The target was a ribosomal subunit interface protein from Pseudomonadota. The site bound in the model by this antibody Fv lay across the face of a β-sheet and an adjoining loop, with both hydrophobic and charged side chains exposed.

Target sequence: MQIQFNTDESVDGREALGRHAEEVVQRVLGRFSDEVTRVEIHLSDVNGQKVGENDKRCLMEARVAGRQPVAVTDQANTLHQAIDGAAQKLKRSLDSTLGKLGEHKRTPPIPSSDDES

Starting design: VH: EVQLLESGGGLVQPGGSLRLSCAASGFTFSSFAMSWVRQAPGKGLEWVSSIEDDEDKKYYADSVKGRFTISRDNSKNTLYLQMNSLRAEDTAVYYCARFYLGDFSDKTDNPVWGQGTTVTVSS VL: QAVLTQPASLSASPGASASLTCTLRSGDGDFDRWIYWYQQKPGSPPQYLLRYFDDSFKQQGSGVPSRFSGSKDASANAGILLISGLQSEDEADYYCMIDYEDGEVFGGGTKLTVL

Computed backbone of the complex, before any changes:
């Protein structure tokens, strides 16, 4: 699973955010590494239409072998939260798309990097 | 600055073989997925093949599967397309292209196309 | 394989606007994806213009004038390239592209004539 990270020019701390985004994707999406070949991550600071909060956005697109890509967006008060939210949305979309193909009920799942088991 | 330069095109008979090369410069070649796209005379653009920066992951259009092989040499910053069992319908300009960002947080790495190399398959 | 449909030709006057559509066939998916636009002049390779996902995620190619812009029509499952203030140099072929399954899919291209 390869991770590609992009920000607009206004985003401070891009290098540290890139490392965080990589860690989150590996932790949340690592179990899809056989099917997902690439995750493209985009960060943006949007001009909110309502309150000045909730103005950070993250777009994540997963390239899935043999299938069309899956893309999600999330918006939050911080870029870290937007990354976390987008990763969870992407996990849910991938679970829906891919989990049905390998659904088996006799073996417990291998714990993911999100430490929920 | 970012440049892609194709070579190895030419005239070949049906059933023949050619190897295309694409010399890359101005970026960290080993960090990018790469593609071949062709354009038959008077026709539109057609994706042919792609290879990840992980050189084990290769993809082919159905029209070329089993006949064409994409490869890369990251130490030489070079992309290749081995074309075997060539047919008249393979006649086209072949472009090397980079459509995707690298593995790390690089901004402004836009899609880039090479100049193209012409392959003519004719008796 | 997905099908992206573009009108084969479009004509517009200098100074006017041209709206070039790129429609993903029903059943091939929706347009919650990046759409890429390329310009190609006769005898030259394609050149990147821009990519558009939504108003928060879009990118203009280096040196591409701001009169080129992207948008989408979700009800038509289509991407749109808008060229405002048309100039004679804008006469070219225009291709849309998406990522699909294991590779890229191109539209058939639109020949724009500026009269």
């Amino acid at each position: 699973m390869q991770i590609q990270f992009n920000t607009d020019e206004s985003v401070d701390g891009r290098e540290a955010l890139g490392r965080h985004a990589e860690e989150v994707v590996q932790r949340v999406l690592g179990r899809f590494s056989d099917e997902v070949t690439r995750v493209e991550i985009h960060l943006s600071d949007v001009n909110g239409q309502k309150v000045g909060e909730n103005d950070k956005r993250c777009l994540m697109e997963a390239r899935v072998a043999g299938r069309q890509p899956v893309a999600v967006t999330d918006q939050a008060n911080t870029l870290h939260q937007a990354i976390d939210g987008a990763a969870q949305k992407l996990k849910r979309s991938l679970d829906s798309t891919l989990g049905k193909l390998g659904e088996h009920k006799r073996t417990p799942p291998i714990p993911s990097s999100d430490d929920e088991s | 600055e970012v440049q892609l330069l194709e070579s190895g095109g030419g005239l070949v008979q049906p059933g023949g073989s050619l190897r295309l090369s694409c010399a890359a410069s101005g970026f960290t070649f080993s960090s990018f997925a790469m593609s071949w796209v062709r354009q038959a005379p008077g026709k539109g653009l057609e994706w042919v093949s792609s290879i990840e920066d992980d050189e084990d992951k290769k993809y082919y259009a159905d029209s070329v599967k089993g006949r064409f092989t994409i490869s890369r040499d990251n130490s030489k910053n070079t992309l290749y397309l081995q074309m075997n069992s060539l047919r008249a319908e393979d006649t086209a300009v072949y472009y090397c292209a980079r459509f995707y960002l690298g593995d790390f947080s690089d901004k402004t790495d836009n899609p880039v196309w090479g100049q193209g190399t012409t392959v003519t398959v004719s008796s | 394989q997905a099908v992206l449909t573009q009108p084969a030709s479009l004509s517009a006057s200098p100074g006017a606007s041209a709206s070039l559509t790129c429609t993903l066939r029903s059943g091939d998916g929706d347009f919650d994806r990046w759409i890429y636009w390329y310009q190609q002049k006769p005898g030259s390779p394609p050149q990147y213009l821009l990519r558009y996902f939504d108003d928060s995620f879009k990118q203009q190619g280096s040196g591409v004038p701001s009169r080129f812009s992207g948008s989408k029509d979700a009800s038509a499952n289509a991407g749109i390239l808008l060229i405002s203030g048309l100039q004679s140099e804008d006469e070219a072929d225009y291709y849309c592209m998406i990522d699909y399954e294991d590779g890229e899919v191109f539209g058939g291209g639109t020949k724009l004539t500026v009269l």

All structures and binding effects here came from computation rather than measurement. Binder residues carry H: or L: for the heavy or light chain, target residues have no prefix, and numbering runs sequentially along each chain. The template means the best design so far, initially the starting one.

## Trial 1: CDR-L1 and CDR-L3

L:R33Q/L:D102G replaced an arginine hydrogen-bonded to Q68 and an aspartate hydrogen-bonded to the G66 backbone. With these replacements, the modelled complex seemed far more loosely bound. No reliable pose emerged, perhaps because two holds on the same target loop were disturbed together.

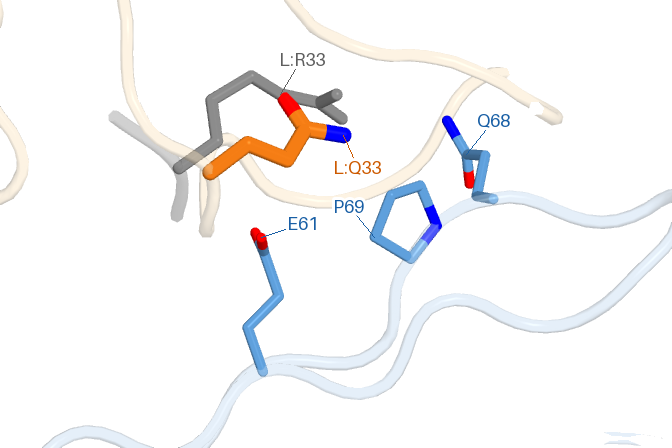
L:R33Q is shown with the old side chain gray, the new one orange, and target residues E61, Q68 and P69 blue. Only one of the repeated predictions is pictured each time, with dashes for its possible hydrogen bonds; the description keeps to bonds found in a majority of the models.

## Trial 2: Both CDR3 loops

H:G102Q/L:Y100D changed a glycine that grazed Q4 and a tyrosine resting against Q68. Placed in the template, the pair left predicted binding about where it was. Both new side chains made only glancing contacts, but H:F104 settled against N6 and H42, possibly offsetting the lost tyrosine packing.

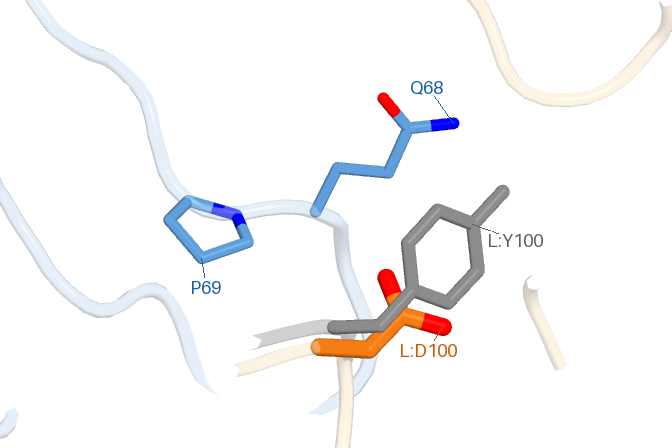
L:Y100D is shown with target Q68 and P69.

## Trial 3: Within CDR-H3

Before H:L101Y/H:D103I, the leucine lay against N6 and bonded to Q4 through its backbone, while the aspartate brushed Q2, I3 and Q4. Bearing both replacements, the binder was predicted to bind about as strongly. H:Y101 kept only faint contact, whereas H:I103 formed a backbone-to-backbone hydrogen bond with F5 and H:S105 met N6, apparently an even trade.

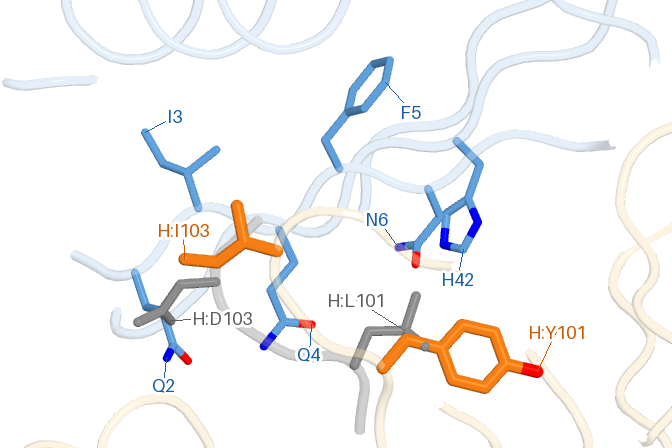
H:L101Y/H:D103I is shown with target Q4, F5 and N6.

## Trial 4: CDR-L2 and CDR-L3

L:F57W/L:D99Y altered a phenylalanine nestled among H42, L43, S44, R57, C58, L59 and T73, and an aspartate salt-bridged to R63 near E61. With these introduced, computed affinity fell sharply. There was no dependable pose to inspect, though tryptophan may have been too bulky for the phenylalanine's niche.

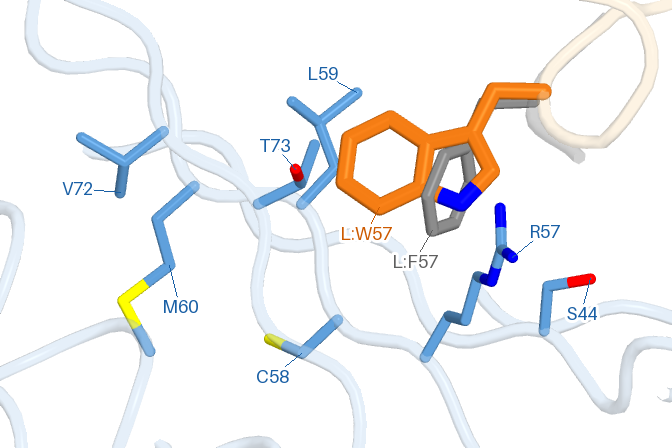
L:F57W is overlaid on the template's pose beside target S44, R57, L59 and T73.

## Trial 5: Two aspartates

In H:D54S/L:D102T, the heavy-chain aspartate had no lasting target contact, and the light-chain one bonded to the G66 backbone. The predicted effect on binding was essentially null. Neither new residue engaged the target consistently, suggesting that the G66 bond alone was dispensable.

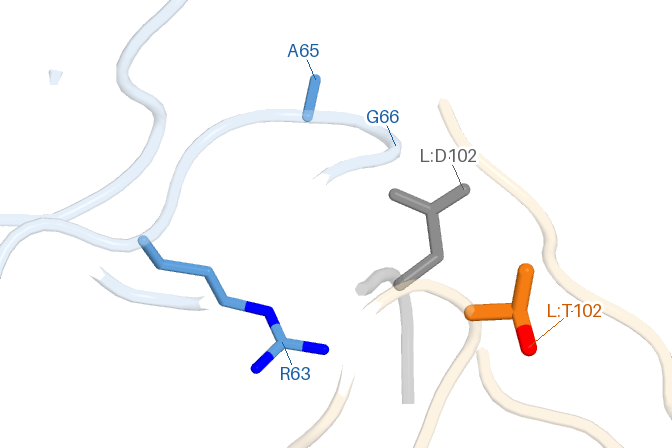
L:D102T is shown with target R63, A65 and G66.

## Trial 6: CDR-L1 and CDR-L2

L:W34T/L:F57R replaced two aromatics that both leaned on H42 and L59. In the calculation, this appeared to compromise binding severely, and the binder could not be placed with confidence. A small polar residue and a charged one probably covered this patch poorly.

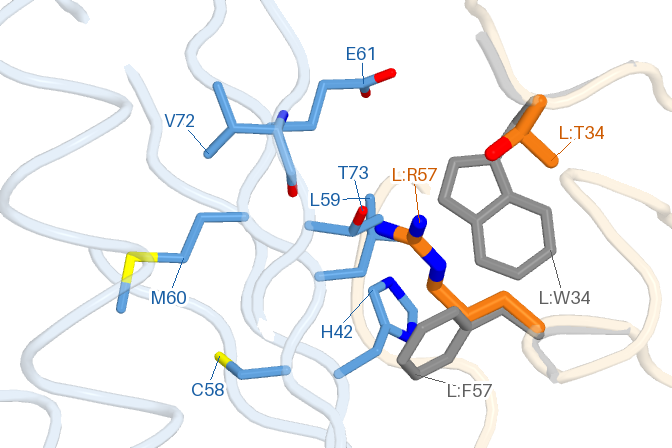
L:W34T/L:F57R is overlaid on the template's pose beside target H42, L59 and T73.

## Trial 7: Position 101 in each chain

H:L101Q/L:E101Y changed the leucine at Q4 and N6, plus a glutamate that lay along R67 and Q68 and bonded through its backbone to R63 and R67. With both, the modelled complex seemed much more loosely bound. Its geometry was too uncertain to show which replacement was responsible.

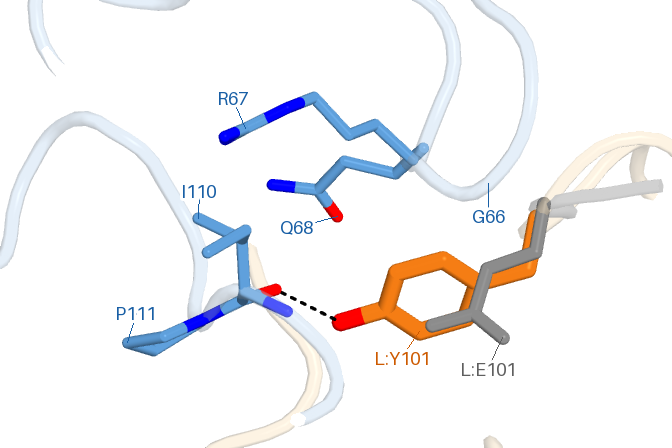
L:E101Y is shown with target G66, R67 and Q68.

## Trial 8: Two phenylalanines

L:F53Y/L:F57M altered the ring covering L59 and A71 and the ring in the niche between H42 and T73. In the template, the pair shifted predicted binding very unfavorably, leaving no trustworthy pose. Both replacements were fairly conservative, so the sheet may have required a particular shape as well as hydrophobicity.

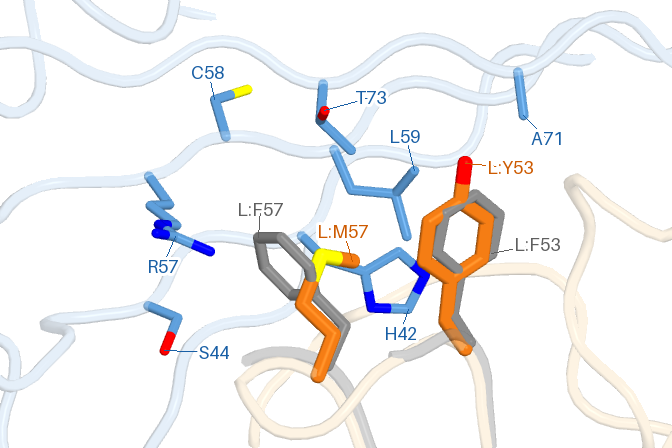
L:F53Y/L:F57M is overlaid on the template's pose beside target H42, L59, A71 and T73.

## Trial 9: CDR-H1 and CDR-L2

H:A33D/L:F53V replaced an alanine skimming R38 and the phenylalanine over L59 and A71. Bearing these, the binder was expected to bind far less strongly, and its placement became uncertain. Valine may have been too short to cover the patch, or the new aspartate hard to accommodate.

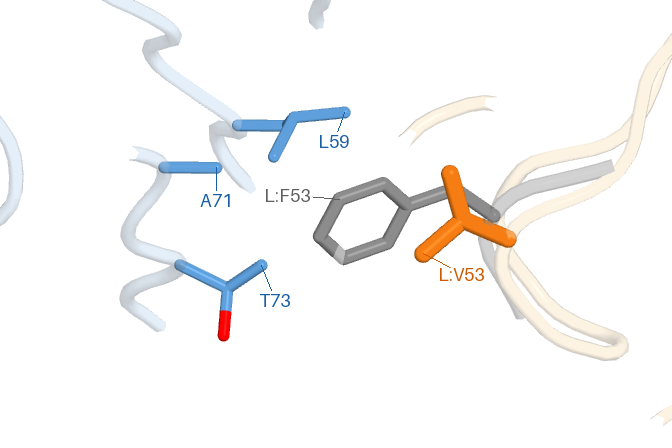
L:F53V is overlaid on the template's pose beside target L59, A71 and T73.

## Trial 10: CDR-H3 and CDR-L2

H:Y100E/L:F57V changed a tyrosine that pressed against R38 and R63, hydrogen-bonding to the latter, and the phenylalanine in the niche. With these introduced, predicted affinity fell steeply. No convincing pose remained, suggesting that an acid offered to the arginines could not repay the loss of both rings.

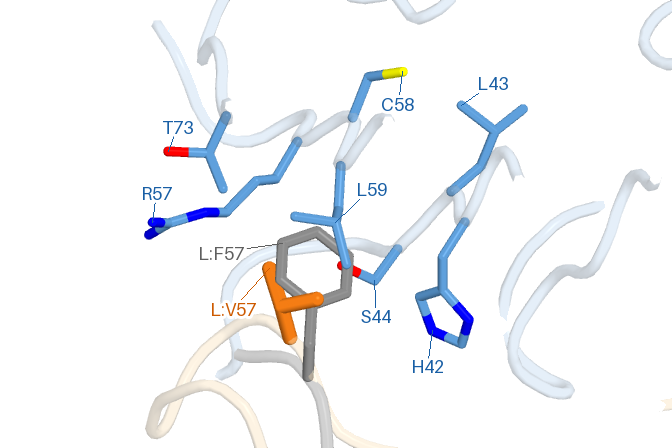
L:F57V is shown with target H42, S44, R57 and L59.

## Trial 11: CDR-H2 and CDR-L3

H:K57H/L:E101K replaced a lysine against T37 and the glutamate that engaged R63, R67 and Q68. The computed effect on binding was favorable, and this became the template.

Both new residues kept the old packing, although L:K101 lacked the glutamate's backbone bonds. Elsewhere, H:F104 reached G18 and H:S105 paired backbones with F5. The gain may have come from that CDR-H3 adjustment, since a lysine beside R67 offered no obvious local charge advantage.

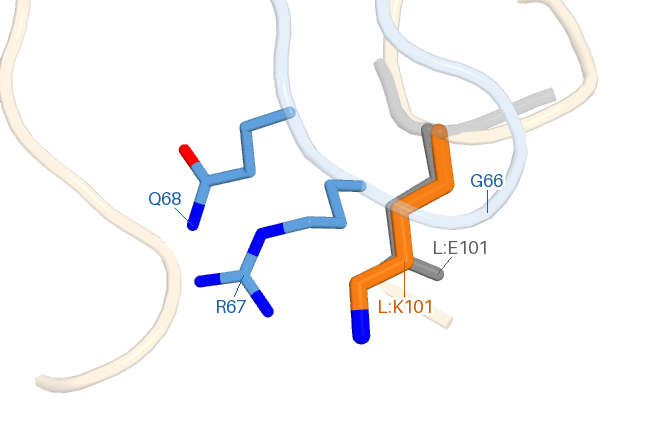
L:E101K is shown with target G66, R67 and Q68.

## Trial 12: Two light-chain charges

Before L:R33N/L:D99L, the arginine bonded to Q68, and the aspartate now bridged both R38 and R63 while sitting near E61. The pair appeared to compromise modelled binding. L:N33 lost regular contact, L:L99 only grazed E61, R63 and P69, and the H:S105 bond to F5 disappeared. The likely cost was surrendering polar contacts for little packing.

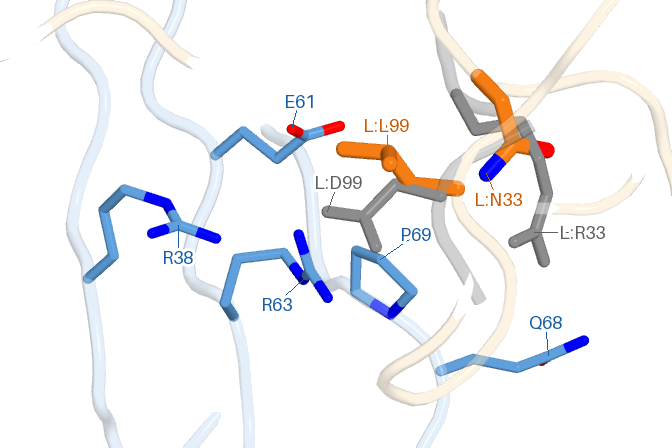
L:R33N/L:D99L is shown with target R38, E61, R63 and Q68.

## Trial 13: Neighbors in CDR-L3

L:D102K/L:G103Y changed an aspartate hydrogen-bonded to R63 and G66 and a glycine just touching R63. With these, the predicted complex seemed far more loosely bound and had no well-defined pose. Lysine may have been repelled by R63, or tyrosine may have crowded the loop.

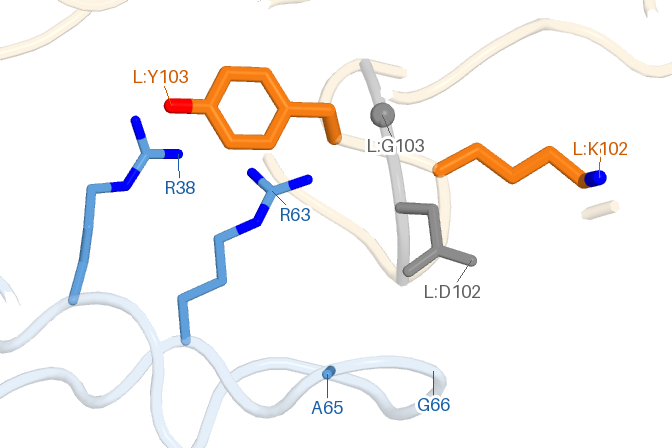
L:D102K/L:G103Y is overlaid on the template's pose beside target R38, R63 and G66.

## Trial 14: Framework and CDR-L2

L:R51G/L:F53W replaced a framework arginine salt-bridged to E40 and the phenylalanine over L59 and A71. In the template, they shifted predicted binding unfavorably.

L:W53 kept the same partners, but the salt bridge vanished and the binder moved. H:Y100 gained contacts with Q4 and E40, while H:L101 released Q4 and N6 and H:F104 left G18. Either the missing bridge or the larger ring could have caused the movement.

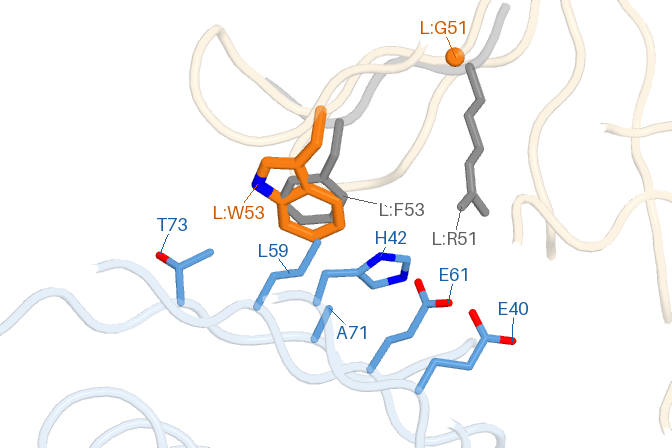
L:R51G/L:F53W is shown with target E40, L59 and A71.

## Trial 15: A histidine and a lysine

H:H57Y/L:K101Q changed the histidine against T37 and the lysine along R67 and Q68. Bearing these, the binder was predicted to bind less strongly. The new residues touched the same partners, so the contacts did not explain the decline.

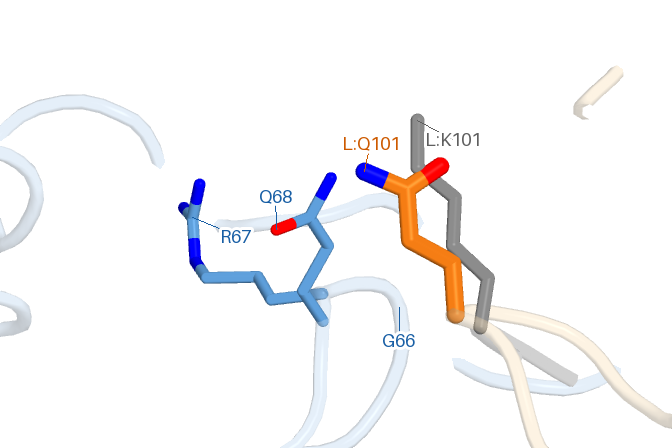
L:K101Q is shown with target G66, R67 and Q68.

## Trial 16: CDR-H2 and CDR-H3

H:D53Y/H:K107Q replaced an aspartate resting on Q2 and a lysine that lay against D8 and salt-bridged E9. With these introduced, computed affinity rose, giving a new template.

H:Y53 stayed on Q2, H:Q107 merely brushed N6, and L:D102 lost its G66 bond. Tyrosine might have covered Q2 better, but the contacts gave no clear reason for the gain.

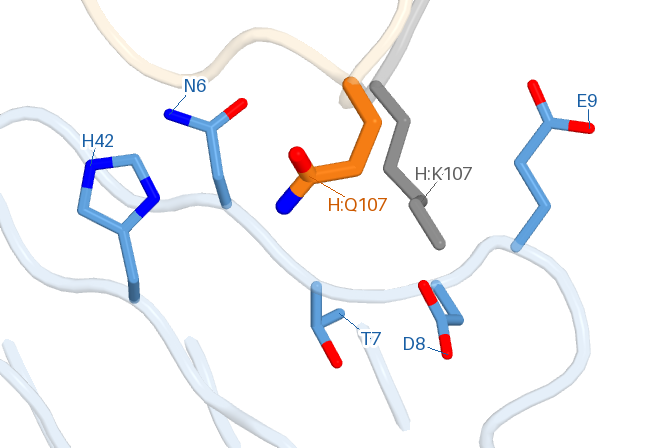
H:K107Q is shown with target N6, D8 and E9.

## Trial 17: Light-chain aspartates

Before L:D32N/L:D99W, L:D32 scarcely reached A71, while L:D99 bridged R38 and R63, touched P69 and sat near the like-charged E61. The pair appeared to boost modelled binding and was carried forward.

L:N32 hydrogen-bonded to the A71 backbone, and L:W99 lay against R63 and P69. H:Y100 moved its packing from R38 to R63, and H:E52 and H:D54 engaged Q2, while bonds from H:S31 to Q2 and H:E52 to T37 were lost. Tryptophan plausibly relieved repulsion from E61 while supplying packing that leucine had not, though the asparagine may have contributed as much.

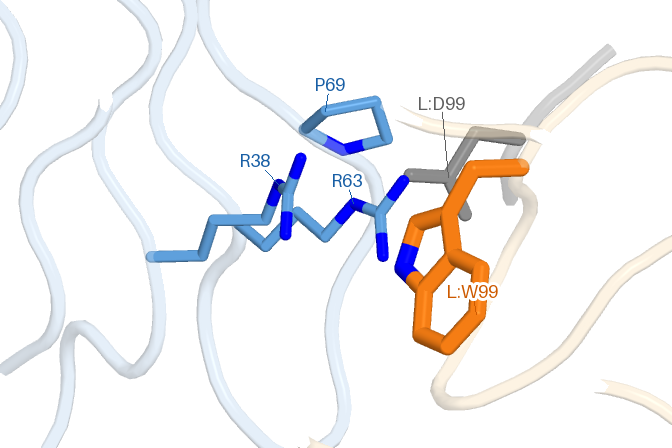
L:D99W is shown with target R38, R63 and P69.

## What the predictions favored

The best design combined H:D53Y/H:K57H/H:K107Q with L:D32N/L:D99W/L:E101K and was predicted to bind far better than the start.

Final design: VH: EVQLLESGGGLVQPGGSLRLSCAASGFTFSSFAMSWVRQAPGKGLEWVSSIEYDEDHKYYADSVKGRFTISRDNSKNTLYLQMNSLRAEDTAVYYCARFYLGDFSDQTDNPVWGQGTTVTVSS VL: QAVLTQPASLSASPGASASLTCTLRSGDGDFNRWIYWYQQKPGSPPQYLLRYFDDSFKQQGSGVPSRFSGSKDASANAGILLISGLQSEDEADYYCMIWYKDGEVFGGGTKLTVL

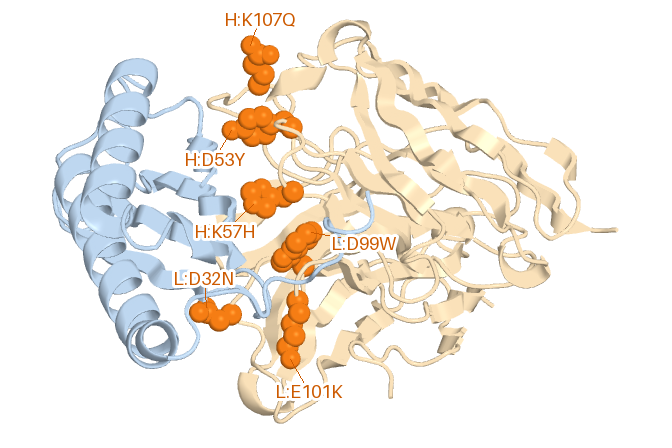
The whole final complex is shown with the target pale blue, the binder pale orange, and side chains differing from the start as orange spheres.

Because replacements came in pairs, single-position preferences remained inferences. The clearest was for aromatic cover of the sheet around H42, L59 and A71, supplied by L:W34, L:F53 and especially L:F57. Every variant that replaced L:F57 fared far worse.

Around R63 and its adjoining loop, the predictions favored rings at H:Y100 and L:W99, long side chains at L:R33 and L:K101, and an amide at L:N32 to reach the A71 backbone. Near the target's N-terminal strand and T37, they favored packing from H:Y53, H:H57 and H:F104, with a hydrophobic residue such as H:L101. The G66 hydrogen bond and E9 salt bridge seemed expendable.

They argued against reshaping the light-chain aromatic patch, removing the L:R51 bridge to E40, putting positive charge and bulk at L:D102 and L:G103, or giving up the salt bridges to R38 and R63 without packing in return.